Side-chain choices for a minibinder against a RidA family protein

The surface that the binder covered on its target, a RidA family protein, was made of helices and neighbouring loops. It offered small alanine and threonine side chains, exposed backbone, several aspartates and some basic residues. All structures and outcomes described here were computed rather than measured, so the predicted effects on binding may be mistaken.

Target sequence: MATRDAVFPAGRQALYERNRYSPALRAEGLLFVSGQVGSRDDGSPEPDLDAQIALAFSNLDAVLAAAGCTRDDVIDVTWFMVDPDTIFDVVFKQWATHWGPPPYPTVTAVGVTWLYGFQFEIKVIAKLPEQAAA

Starting sequence of the 86-residue minibinder: SNATGLSDDEEAEERAFEDAGFLAQFNLTFAAYKQSIKEGDLKAARIKYSAEERVLKEYEDLGGTALVPMAEEQLKIMKELFKAAQ

Backbone model:
């Protein structure tokens, strides 16, 4: 058994292993998720901004689904934005419909100078289902 | 518009966005379920079946209606796949 309990979305294990990080780890009843970006299957940024932000959320959903989690299990969220004055309203519109009814997760939103060619990244911590936490 | 303060066009766009977001999450959870069935990991498959039920509940809690019949039919199919894999 590995000391780190990794979870991989379907079809991406080799990508993460080549880049030497995990998409998510299970620990202590929680799922720690690496920041998700609007990357297409080849790793490149989706060029349309609205679609790039939607793809970041979809890539997050794929990691959550691989762990048996839903969006409702997310408890802590960090947004990273390049040029937030340009993109905040698009992110918030997609955010506002993403998490179901209250209570909502905790959120920090920050502007940064660089996200490896992407404009948006979302990092979360989720609660594992009780069955998966065992 | 009404109590939400949104115009009719804005409400229709929000519902369409919510439907699309639900469908995306529902399909990804089904793919994860299928992978667990393929691997013979029935404990993981059961967890993902329960996640799928919660995804549908979350959609309904937000007032989703249009995709409920499709989602309920998909859950029935998943239950039959689980039985066949036991």

Two binder helices met this surface. The first ran from target K93 and T97 past R71 and D61 to A65, while the second lay across target G68, T70, D72 and D73. Each candidate was made from the incumbent, the best design up to that point, and compared with it. Below, target residues are identified as such, and all others belong to the binder.

The first candidate, E18W, ranked far worse than the starting design. In the first helix, E18 had rested against target T97, but with tryptophan there the binder had no reliable placement on the target. The rigid indole ring was probably too bulky for the space beside that loop.

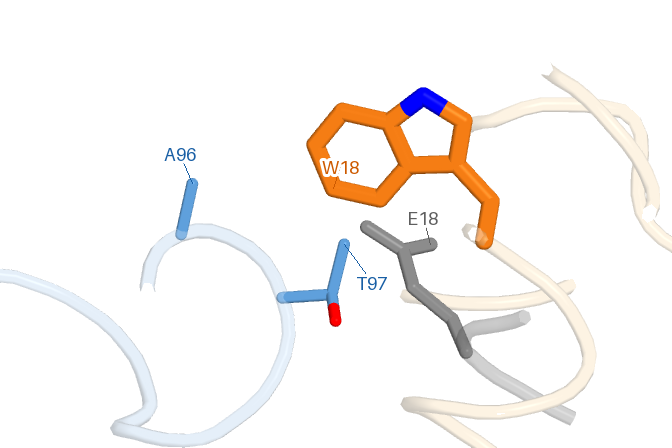
E18W beside target A96 and T97, with the old side chain in gray, the new one in orange and target residues in blue. Dashes in these pictures mark polar contacts in a single prediction; only those that persist from model to model count as bonds in the text.

The double mutation A24S/E58K ranked far better and became the incumbent. In the second helix, E58 had hydrogen-bonded to target T70 but sat against the like charge of target D72. Lysine formed a salt bridge with that aspartate and hydrogen bonds to the backbone of target H98 and G100. In the first helix, A24 had made no lasting contact, and serine only grazed target S58. Packing of A51 on target G68 and of R54 on target T70 was lost. Turning repulsion into attraction was a plausible source of the gain, although neither mutation was tested alone.

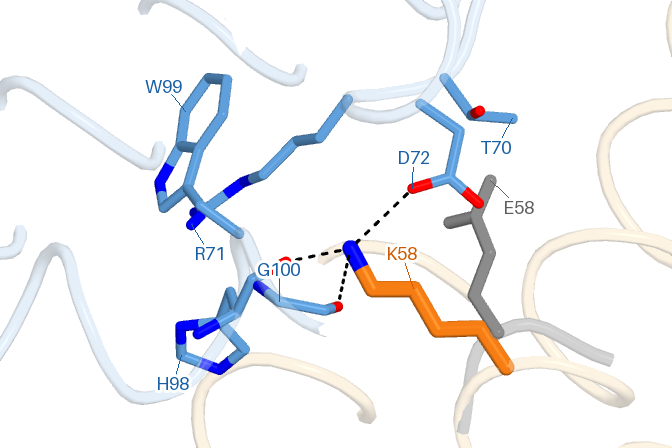
E58K with target T70, D72, H98 and G100 and their neighbours.

I47K underperformed the new incumbent in silico by a wide margin. The isoleucine, in the second helix, had lain against target loop residues G68 and P129, and the lysine variant yielded no trustworthy model of the complex. Glycine and proline offer no countercharge to a lysine, which suggested that this spot suited a nonpolar side chain.

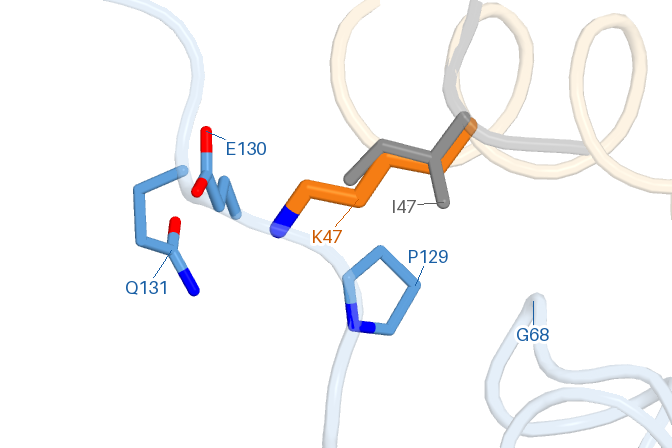
I47K near target G68, P129, E130 and Q131.

With F17L, predicted binding was stronger, and the mutation was kept. Phenylalanine in the first helix had contacted target Q94 and T97, whereas leucine contacted target K93 and T97. The smaller side chain remained hydrophobic and may have fitted more easily against the threonine and the hydrocarbon stem of the lysine.

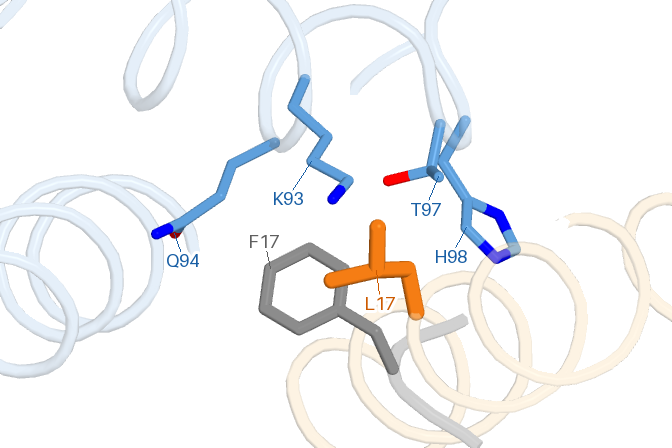
F17L among target K93, Q94, T97 and H98.

Q25L/L28Y ranked far worse than the incumbent. Leucine at 25 lay against target D61 and R71, as glutamine had. Tyrosine at 28 kept the contacts with target S58, D61 and A62 and added a hydrogen bond to the serine, while K48 shifted its packing from target A66 to target G68. These contacts did not explain the decline. A nonpolar leucine between charged groups or a crowded tyrosine ring could have been responsible, but the pair could not be separated.

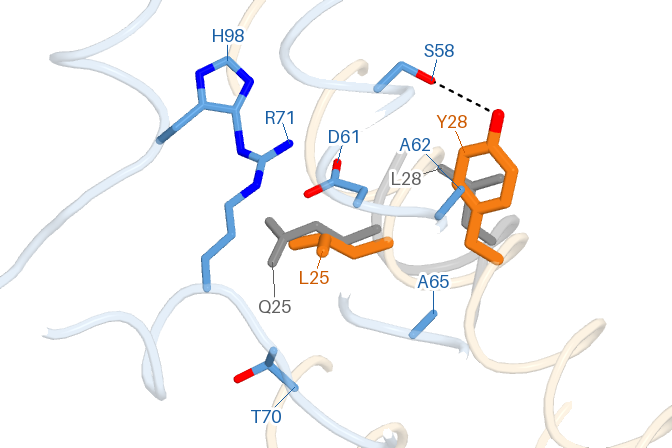
Q25L and L28Y facing target S58, D61, A62 and R71.

For E13R/R54M, predicted binding was much weaker. E13 had formed a salt bridge with target K93, and R54 had formed another with target D73 while hydrogen-bonding to the backbone of target G68. The candidate could not be positioned with confidence. One mutation reversed a complementary charge and the other removed one, so either or both may have done the damage.

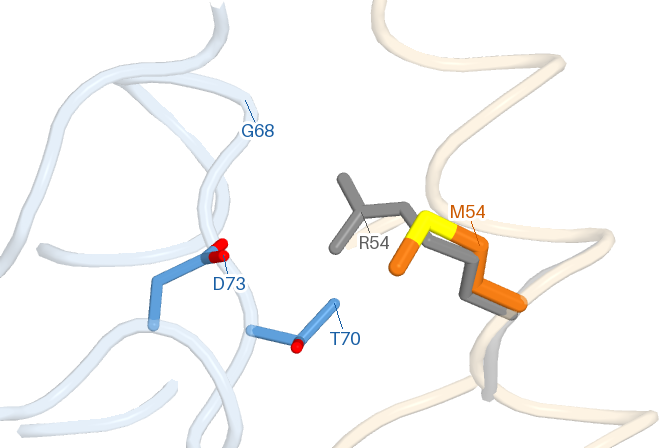
R54M laid onto the earlier design's pose, with target G68, T70 and D73.

S24Y also ranked far worse. In the incumbent, S24 by now hydrogen-bonded to target D61. Tyrosine kept such a bond and packed against the aspartate, and contacts appeared between L28 and target A65 and between K48 and target G68. However, both E13 and L17 lost hold of target K93. Making room for the ring may have shifted the first helix, at a cost several turns away.

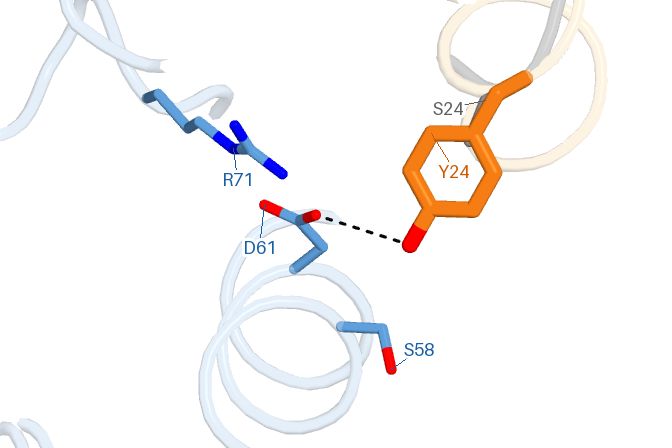
S24Y with target S58, D61 and R71, the old binder laid onto the new pose.

The A32I candidate greatly underperformed in silico. A32 had sat against target A65, and with isoleucine no dependable binding arrangement emerged. Facing alanines let helices approach closely, so there was probably no room for a branched side chain.

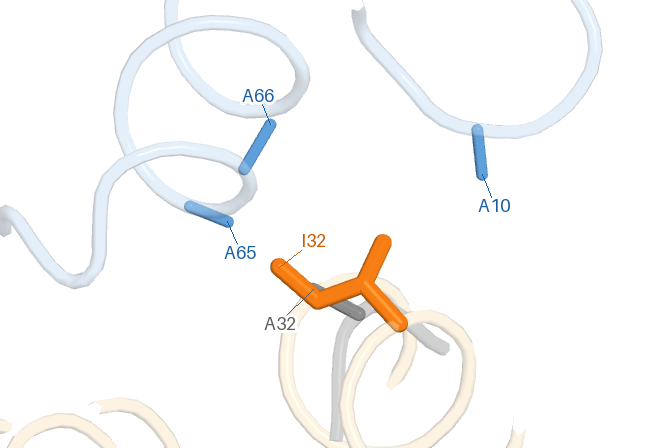
A32I opposite target A10, A65 and A66.

S24K made predicted binding much weaker. The serine's hydrogen bond to target D61 gave way to glancing contacts with target A54 and S58, and the lysine formed no salt bridge with the aspartate. E13 and L17 again stopped packing against target K93. An opposite charge nearby was apparently of little use when the side chain did not fit.

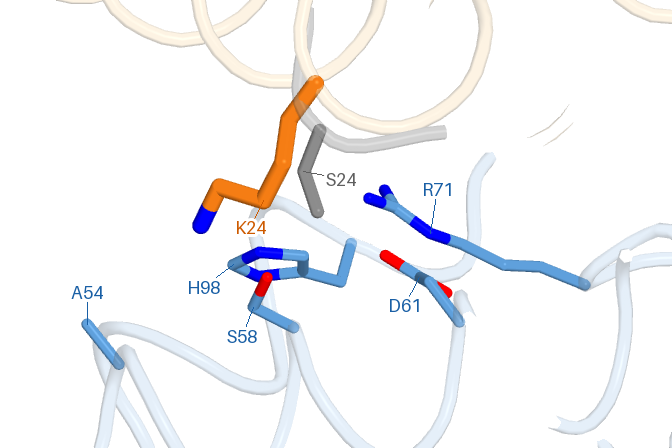
S24K near target A54, S58, D61, R71 and H98.

G21L ranked far worse than the incumbent. Glycine had only brushed target H98, and leucine packed against it, but E13 and L17 lost their packing on target K93, as did E18 on target T97. The added side chain seemed to act as a wedge under the first helix.

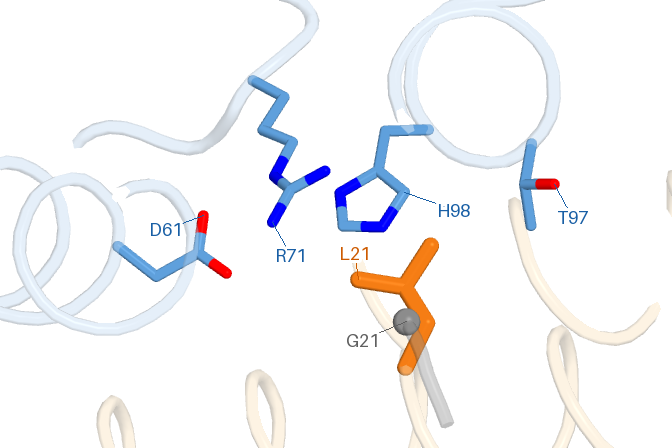
G21L among target D61, R71, T97 and H98.

F22Y left the ranking essentially unchanged and was not adopted. F22 had no persistent contact with the target, and tyrosine just reached target T97, while Q25 ceased to pack on target D61. The added hydroxyl appeared to find nothing useful to do.

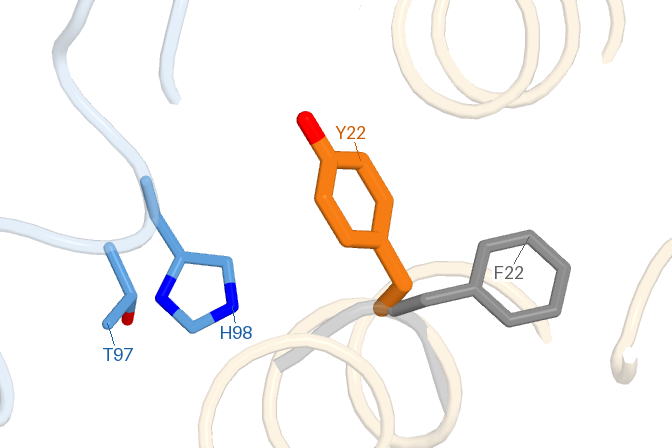
F22Y beside target T97 and H98.

F22T likewise ranked about level with the incumbent, which stayed in place. Threonine skimmed target H98, and K58 regained a hydrogen bond to the backbone of that histidine. Since aromatic rings and a small polar group served about equally, position 22 probably lay outside the working interface.

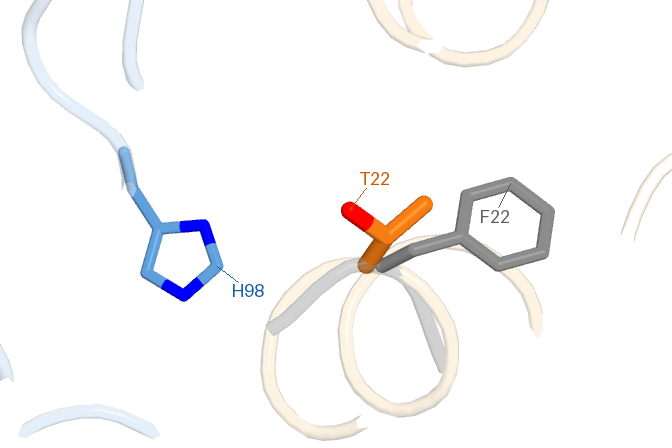
F22T next to target H98.

E18M outperformed the incumbent in silico and was carried forward. Glutamate had packed against target T97, whereas methionine made only light contact with target T97 and H98, so contacts alone did not account for the gain. One reading was that methionine removed a charge from the edge of the interface while being slim and flexible enough to fit where tryptophan had not.

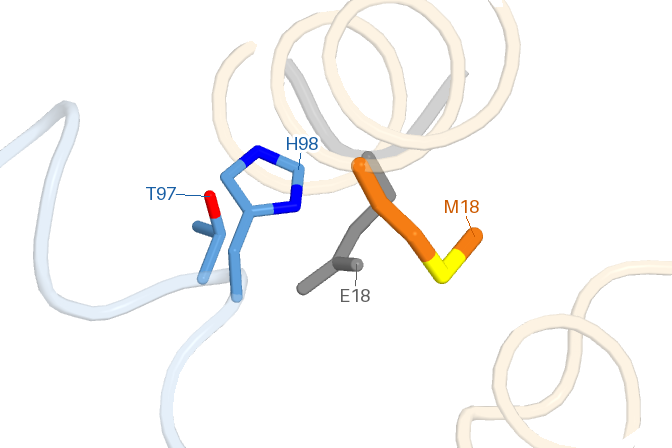
E18M alongside target T97 and H98.

Predicted binding was far weaker for R54A/L62P. Alanine gave up the arginine's salt bridge with target D73 and its hydrogen bond to target G68, and proline lost the leucine's faint contact with target T97. K58 also lost its bond to the backbone of target G100, although L17 gained packing on target Q94 and M18 on target T97. Because proline can distort a helix, the decline could not be assigned to the missing arginine alone.

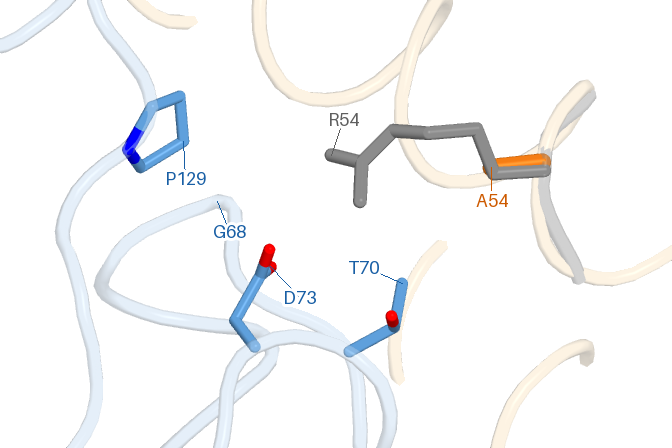
R54A with target G68, T70, D73 and P129.

S24M ranked far worse. Methionine lay against target S58 instead of bonding to target D61, and Q25 lost its hydrogen bond to the backbone of target R71. Aromatic, charged and nonpolar replacements for this serine had all fared poorly, which pointed to size as their shared problem.

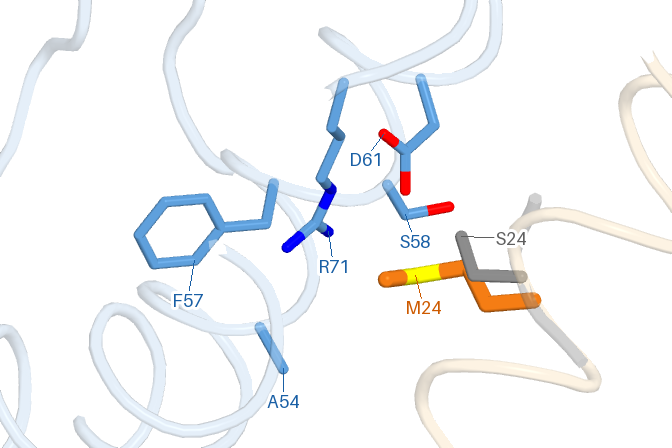
S24M near target A54, F57, S58, D61 and R71.

V55L underperformed in silico, though less severely. Both side chains packed against target T70, but with leucine S24 lost its hydrogen bond to target D61 while K58 gained one to the backbone of target H98. The longer side chain may have altered how the two helices sat on the target.

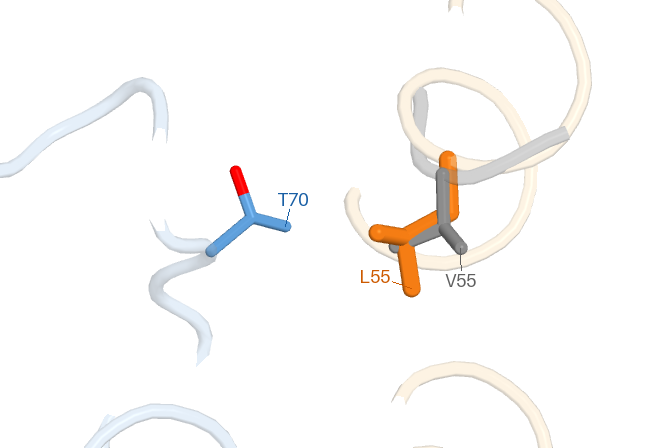
V55L against target T70.

The best design overall carried F17L/E18M/A24S/E58K. It ranked far better than the starting design, and its interface was predicted with confidence.

Final sequence: SNATGLSDDEEAEERALMDAGFLSQFNLTFAAYKQSIKEGDLKAARIKYSAEERVLKKYEDLGGTALVPMAEEQLKIMKELFKAAQ

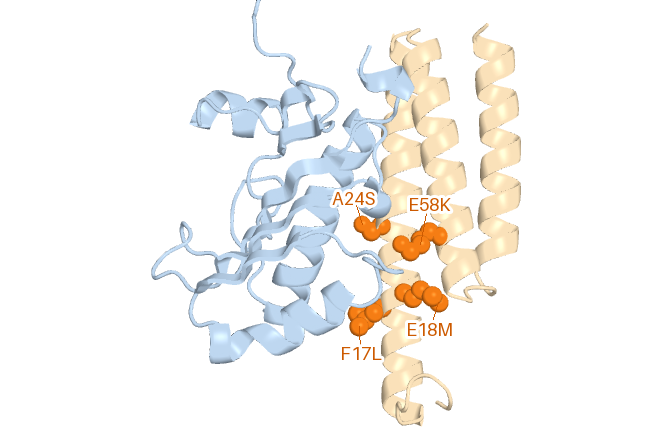
The final complex, with the target in pale blue, the binder in pale orange and the side chains that differ from the start as orange spheres.

The predictions favored a binder whose charges complemented this surface: E13 opposite target K93, R54 opposite target D73 and K58 opposite target D72, with both basic residues also bonding to loop backbone. These positions were changed only in double mutations, so their individual contributions remained uncertain. Moderately sized nonpolar side chains supplied the packing, with L17 on target K93 and T97, L28 on target S58, D61 and A62, I47 on target G68 and P129, and V55 on target T70. Q25 added a hydrogen bond to the backbone of target R71, methionine was the preferred residue of those tried at 18, and position 22 was tolerant.

The predictions also favored small residues where the first helix approached the target: glycine at 21, serine at 24 and alanine at 32. They argued against bulk at those sites, tryptophan at 18, lysine at 47 and leucine at 55. On this surface, a larger side chain that gained a contact locally often came with the loss of others farther along the helix.